Student: Which surface of the target does the binder cover? The target is a bacterial DUF503 domain-containing protein: MLIGLCKVYLFLPNSHSLKDKRGIMRSYINLLRKKYNISVSEIDQKNIWKNSTVGIASISDDRKVIDRIMAKIILDT
The starting minibinder is: SPEIDALEDRLQELLRRMEDFVERRPPTEELRAFARFFRRNIRDIRRQLRRVGETPANREDYEYLEQALDQARKVLAEAENQ

The predicted pose of the binder on its target:
Amino acid sequence: MLIGLCKVYLFLPNSHSLKDKRGIMRSYINLLRKKYNISVSEIDQKNIWKNSTVGIASISDDRKVIDRIMAKIILDT
Amino acid sequence: SPEIDALEDRLQELLRRMEDFVERRPPTEELRAFARFFRRNIRDIRRQLRRVGETPANREDYEYLEQALDQARKVLAEAENQ
């Protein structure tokens, strides 16, 4: 069993409130979950609505699969 | 609400299943990292579940949390098949 872990730091130029951030982040996380078999956690900074950090874990017995998923996630961001 | 209670039950069952999976395997850094990340994901889902329970929830909120739990289940299933 191999595990790939990464953090994605997001700037949210269209977020103008914490309510906006919540909607944007749910949409983004939902897209990732639909495309990839990954675990996604928001590492939340509750009072900052222009930025977010997402933790991602991918599990495989093949490092190439993990590396491809991580590269695609970065491109989709 | 019955929907919130059902999601909480699924979350607890999934966490128990993950802990059992970890217990039955030789301890490695990869397994420990997986367990830590999985627990964090579950904690995040539970936090959101409590927030929905404190306010009038709509169907979209339930569907999002249901999808989050189903994805966690699929990730665990992949790990179990290794």

Tutor: Binder helix 2 lies across the target's strands, around I3, L5, S39 to S41 and G55 to I59. Helix 3 runs past the target's helical R26, N30 and R33 to its loop at N37. All structures and outcomes here come from prediction rather than measurement, and real binding may differ.

Student: What about N41->S with A79->W in the binder? N41 hydrogen-bonds to target S39 and S41, while A79 just grazes target M1 and I59.

Tutor: That is a large predicted loss, with no reliable pose. Serine may be too short for asparagine's bonds, or tryptophan too bulky.

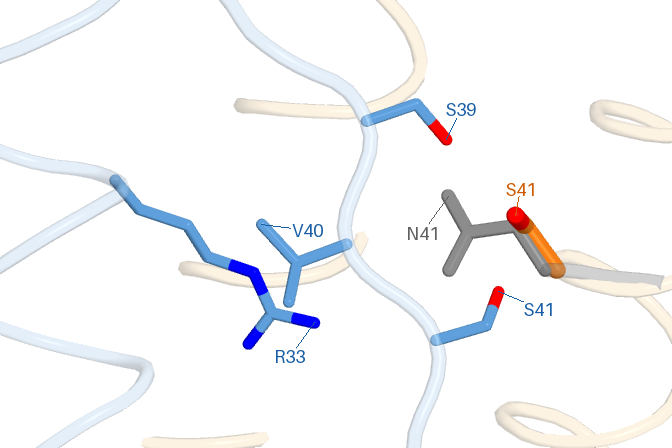
N41->S in orange over the old side chain in gray, on the earlier pose, with target R33, S39, V40 and S41 in blue. Here and below, any dashes link polar atoms that lie close in one sampled model; the text follows the consensus of the predictions, so the two can differ.

Student: And N41->P with A79->S, at the same positions?

Tutor: This mutant ranks far worse and cannot be placed with confidence. Proline lacks a backbone NH and probably distorts helix 2, though A79->S may contribute.

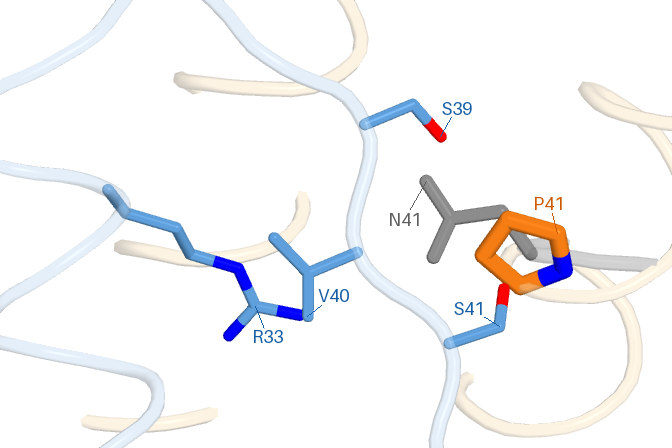
N41->P on the earlier pose, near target R33, S39, V40 and S41.

Student: Binder R40 rests against target S41. Y64 lies on target R26 and N30 and hydrogen-bonds to R33. What do R40->S and Y64->Q do?

Tutor: Predicted affinity is lower, and the pose is uncertain. Both side chains shrink, so lost packing is a plausible cause.

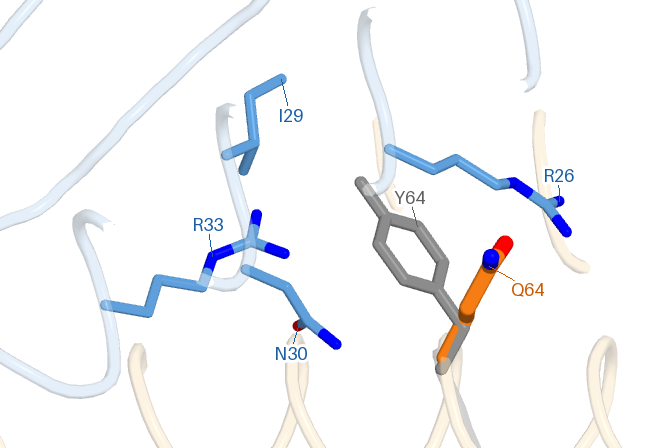
Y64->Q on the earlier pose, beside target R26, N30 and R33.

Student: How about D44->E with Q71->M? D44 brushes target S41 and E42, while Q71 leans on target R33 and hydrogen-bonds to N37.

Tutor: They are predicted to diminish binding sharply, leaving no dependable pose. Methionine cannot reproduce the amide's hydrogen bonding, and glutamate may bring its charge closer to target E42.

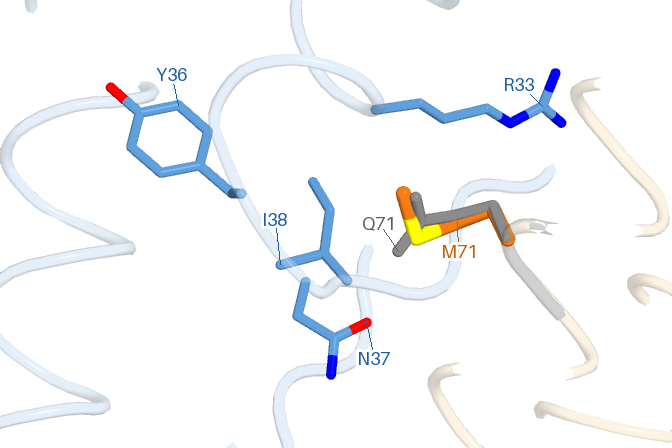
Q71->M on the earlier pose, with target R33, Y36, N37 and I38.

Student: And Q71->K with A68->K, where the alanine only skims target R33?

Tutor: The predicted loss is large, and the placement unresolved. Two new positive charges beside target R33 and K34 would likely be repelled.

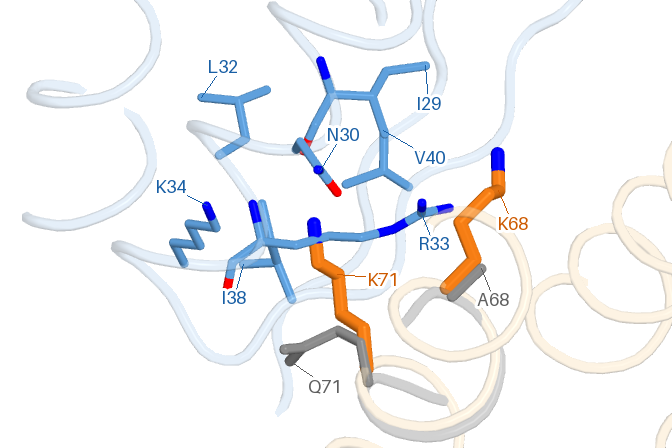
Q71->K and A68->K on the earlier pose, near target N30, R33 and K34.

Student: Binder F37 covers target L5, S39 and G55 to A57, and E78 lightly touches target N37 and I59. What of F37->H with E78->V?

Tutor: It ranks far worse, without a trustworthy pose. Histidine may be too polar for that largely nonpolar patch, and valine is also a poorer helix former than glutamate.

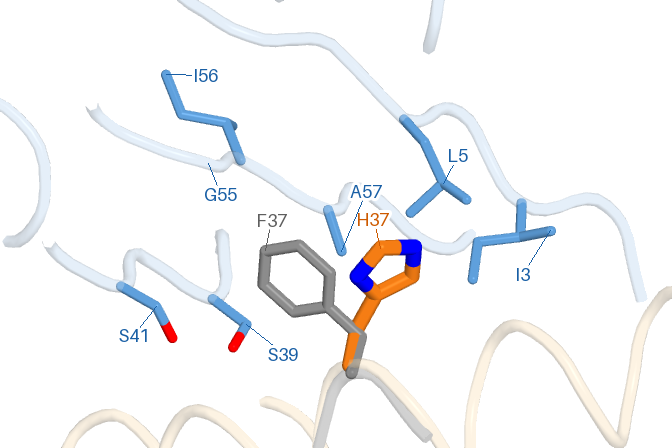
F37->H on the earlier pose, over target L5, S39 and G55 to A57.

Student: What about A68->N with V75->I? A68 is by target R33, and V75 sits against target N37, I38 and S39.

Tutor: Predicted affinity is much lower, and no clear pose emerges. Both side chains grow, perhaps where helix 3 has little room.

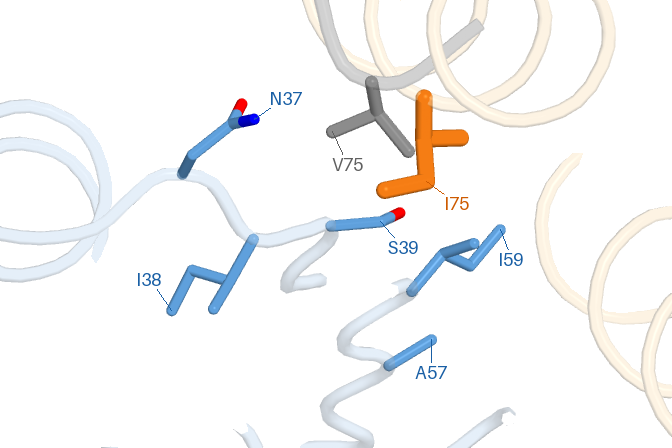
V75->I beside target N37, I38 and S39.

Student: Binder E30 contacts target I3, and F34 contacts target I59. How do E30->Y and F34->I fare?

Tutor: They bring a large predicted loss and an unsettled pose. Tyrosine could crowd I3, or isoleucine could fall short of I59.

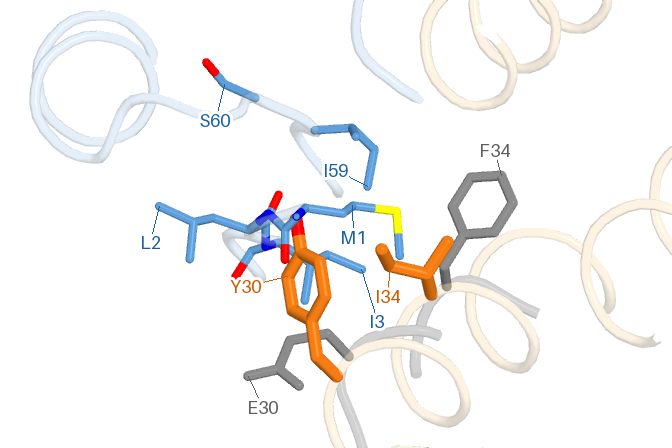
E30->Y and F34->I on the earlier pose, near target M1, I3 and I59.

Student: And K74->R with Q82->M? K74 grazes target N37. Q82 lies against target M1, S60 and D61, hydrogen-bonding to that aspartate's backbone.

Tutor: This mutant ranks better and becomes the best design so far. R74 makes a backbone hydrogen bond with target N37, and M82 gives up the hydrogen bond but adds packing on target I59. Either could outweigh the lost bond from binder Q67 to target N30.

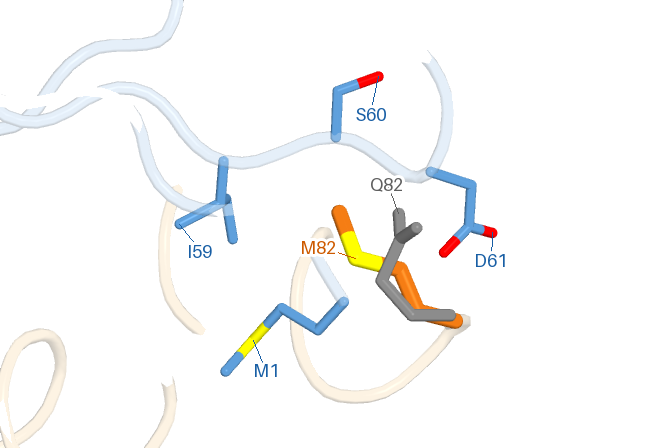
Q82->M with target M1, I59, S60 and D61.

Student: On that design, what of A33->M, R40->E and A79->L? A33 touches target I3, R40 now touches target I43, and A79 is near target M1 and I59.

Tutor: Predicted affinity is far lower, with no credible pose. The enlarged alanine sites may crowd the interface, or glutamate may be repelled by target E42.

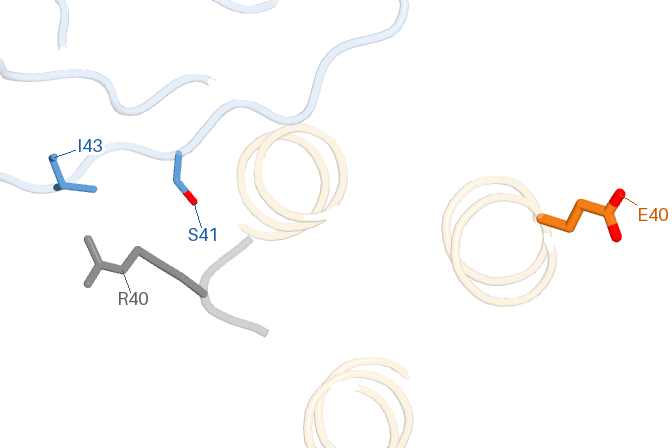
R40->E on the earlier pose, by target S41 and I43.

Student: What if Y64->Q is paired with R74->T? The tyrosine rests on target R26 and N30, and the arginine bonds to target N37.

Tutor: That ranks far worse, and its placement is doubtful. Both mutants with Q64 are predicted losses, suggesting the ring matters, although neither isolates it.

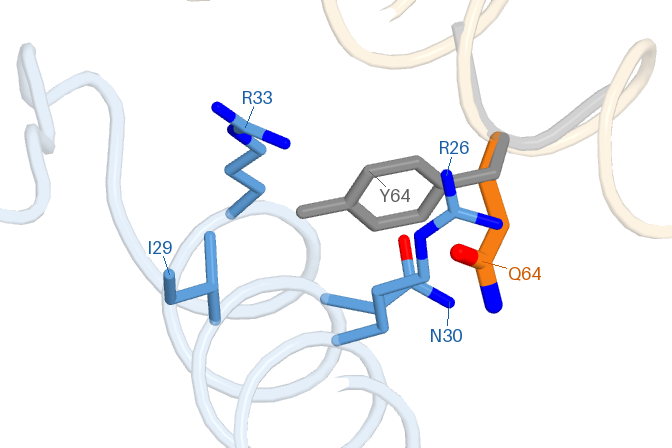
Y64->Q on the earlier pose, facing target R26, N30 and R33.

Student: How about F37->I, R40->N and R74->K? F37 spans target L5, S39 to S41 and G55 to A57. R40 touches target I43, and R74 bonds to target N37.

Tutor: It is a predicted gain, and all three are carried forward. Binder I37 packs against target S39, V40, G55 and I56, with a backbone hydrogen bond to S41, while N40 and K74 make only faint contact. Binder F21 and R25 take over target M1 from M82, and N41 loses its bond to target S39. The smaller side chains may let helix 2 settle differently.

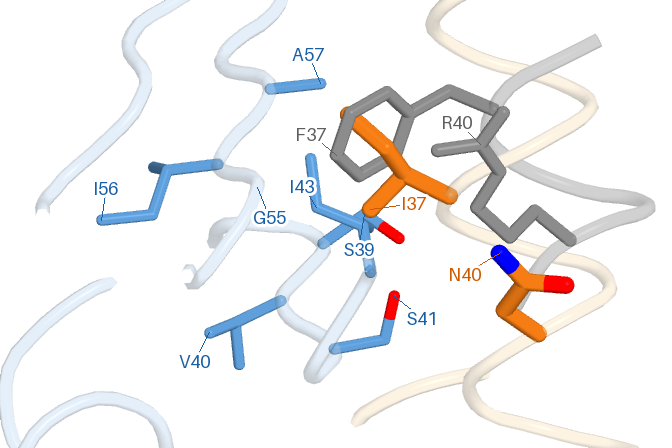
F37->I and R40->N, with target S39 to S41, I43 and G55 to A57.

Student: Binder N41 now hydrogen-bonds to target R33. Q71 lies on R33 and bonds to the backbone of target Y36 and I38, and K74 brushes target N37. What do N41->D, Q71->W and K74->S do?

Tutor: They are predicted to diminish binding greatly. D41 forms a salt bridge with target R33, S74 bonds to target N37, and W71 lies on target N30, R33 and K34. However, Q71's backbone bonds vanish, as does Y64's bond to R33, which probably costs more than the new contacts repay.

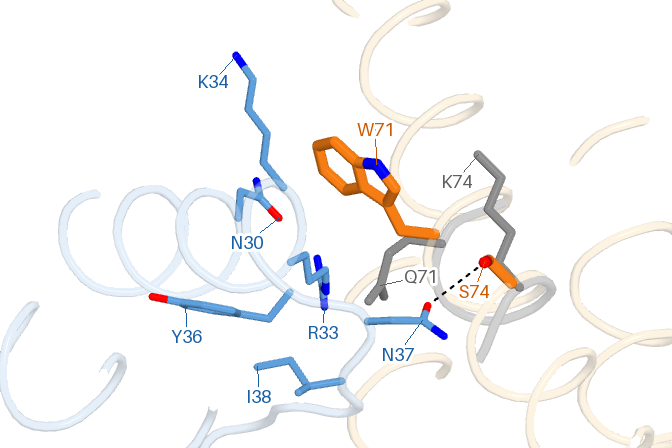
Q71->W and K74->S near target N30, R33, K34 and N37.

Student: And D44->N with I45->M? D44 grazes target S41 and K46, and I45 grazes target R33.

Tutor: Predicted affinity is higher, making this the best design so far. N44 hydrogen-bonds to the backbone of target E42, and binder N40 now bonds to that backbone and to target S41, though F38 loses a backbone bond to target S39. M45 still hardly meets R33. Unlike aspartate, an amide can donate hydrogen bonds, which may explain the gain, but the swaps are not separated.

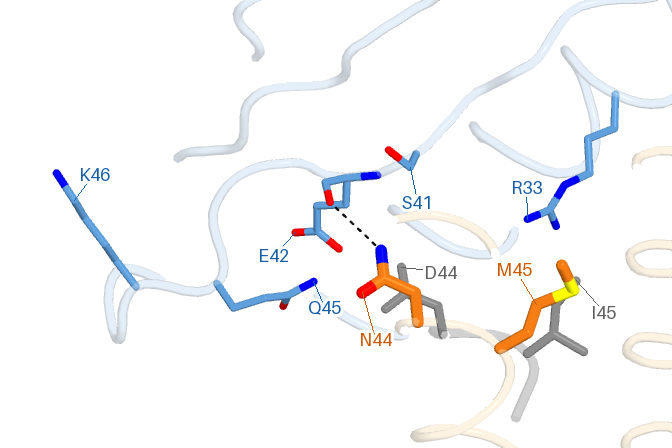
D44->N and I45->M with target R33, S41, E42 and K46.

Student: What about N40->D, R51->W and V75->A? N40 has those bonds to target S41 and E42, R51 sits near the like-charged target R22, and V75 contacts target N37 and I38.

Tutor: The mutant ranks far worse and has no convincing pose. Aspartate loses the amide donor and alanine offers less packing, so any relief of repulsion at R22 may be masked.

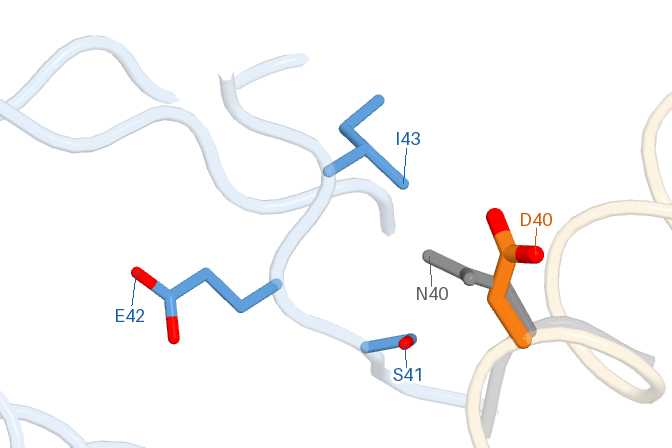
N40->D on the earlier pose, beside target S41, E42 and I43.

Student: And I37->M with R47->L? I37 touches target S39, V40, G55 and I56 and bonds to S41, while R47 has no lasting target contact.

Tutor: That is a predicted loss. M37 reaches target L5 and A57 but drops S39, V40 and the backbone bond to S41, and L47 stays clear of the target. Compact isoleucine seems to fit this strand better, though R47->L could act indirectly.

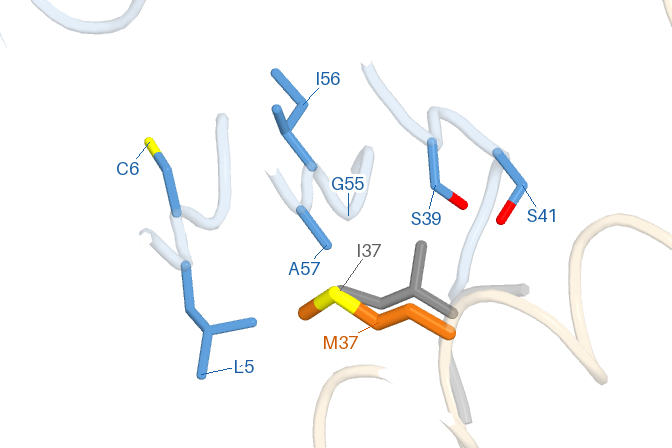
I37->M over target L5, S39, S41 and G55 to A57.

Student: How do N44->Y and Y64->W fare? N44 bonds to the backbone of target E42, and Y64 lies on target R26 and N30 and bonds to R33.

Tutor: Predicted affinity is much lower. Y44 merely skims target R26, and neither it nor binder N40 bonds to E42. W64 keeps the packing but lacks the bond to R33. Losing this polar network is the likely cause.

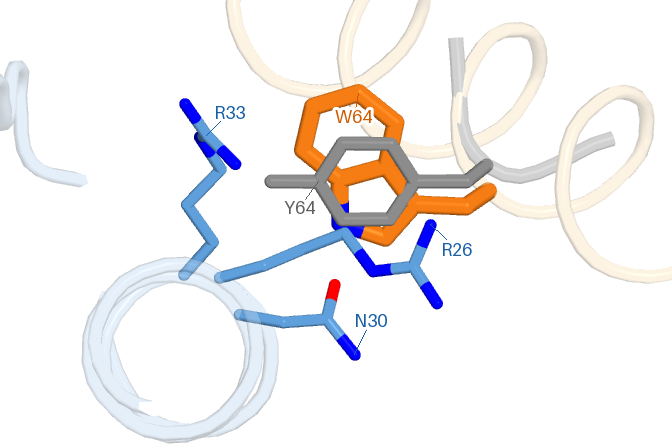
Y64->W with target R26, N30 and R33.

Student: Which design is best overall?

Tutor: The one carrying F37->I, R40->N, D44->N, I45->M and Q82->M, which ranks far better than the start and has a confidently predicted interface: SPEIDALEDRLQELLRRMEDFVERRPPTEELRAFARIFRNNIRNMRRQLRRVGETPANREDYEYLEQALDQARKVLAEAENM

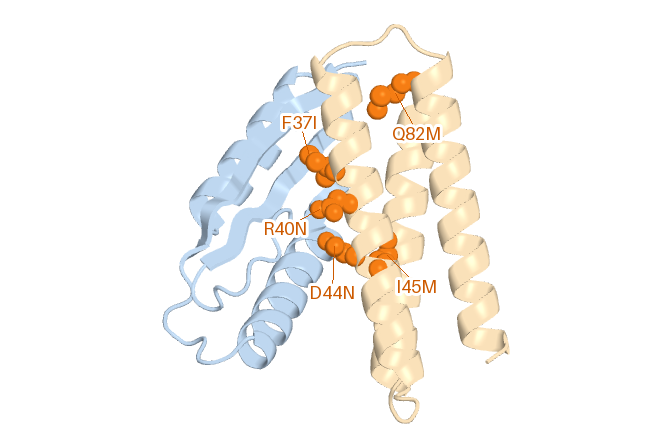
The final complex, with the target pale blue, the binder pale orange and side chains that differ from the start as orange spheres.

Student: So what does this target want from a binder?

Tutor: Every mutant combines swaps, so individual preferences are inferences. Over the target's strands, the predictions favor nonpolar packing from binder F34, I37 and M82, and neutral amides at binder 40 and 44 to bond with target S41 and E42. Around target R33, they favor binder N41, Y64 with its ring and hydroxyl, and Q71, whose amide also reaches the backbone of target Y36 and I38. Binder V75 against target N37 and I38, and the salt bridge from binder D61 to target R26, complete the interface.

The predictions disfavor acids near target E42, lysines near target R33, proline within helix 2, and larger side chains in place of binder A33, A68 and A79.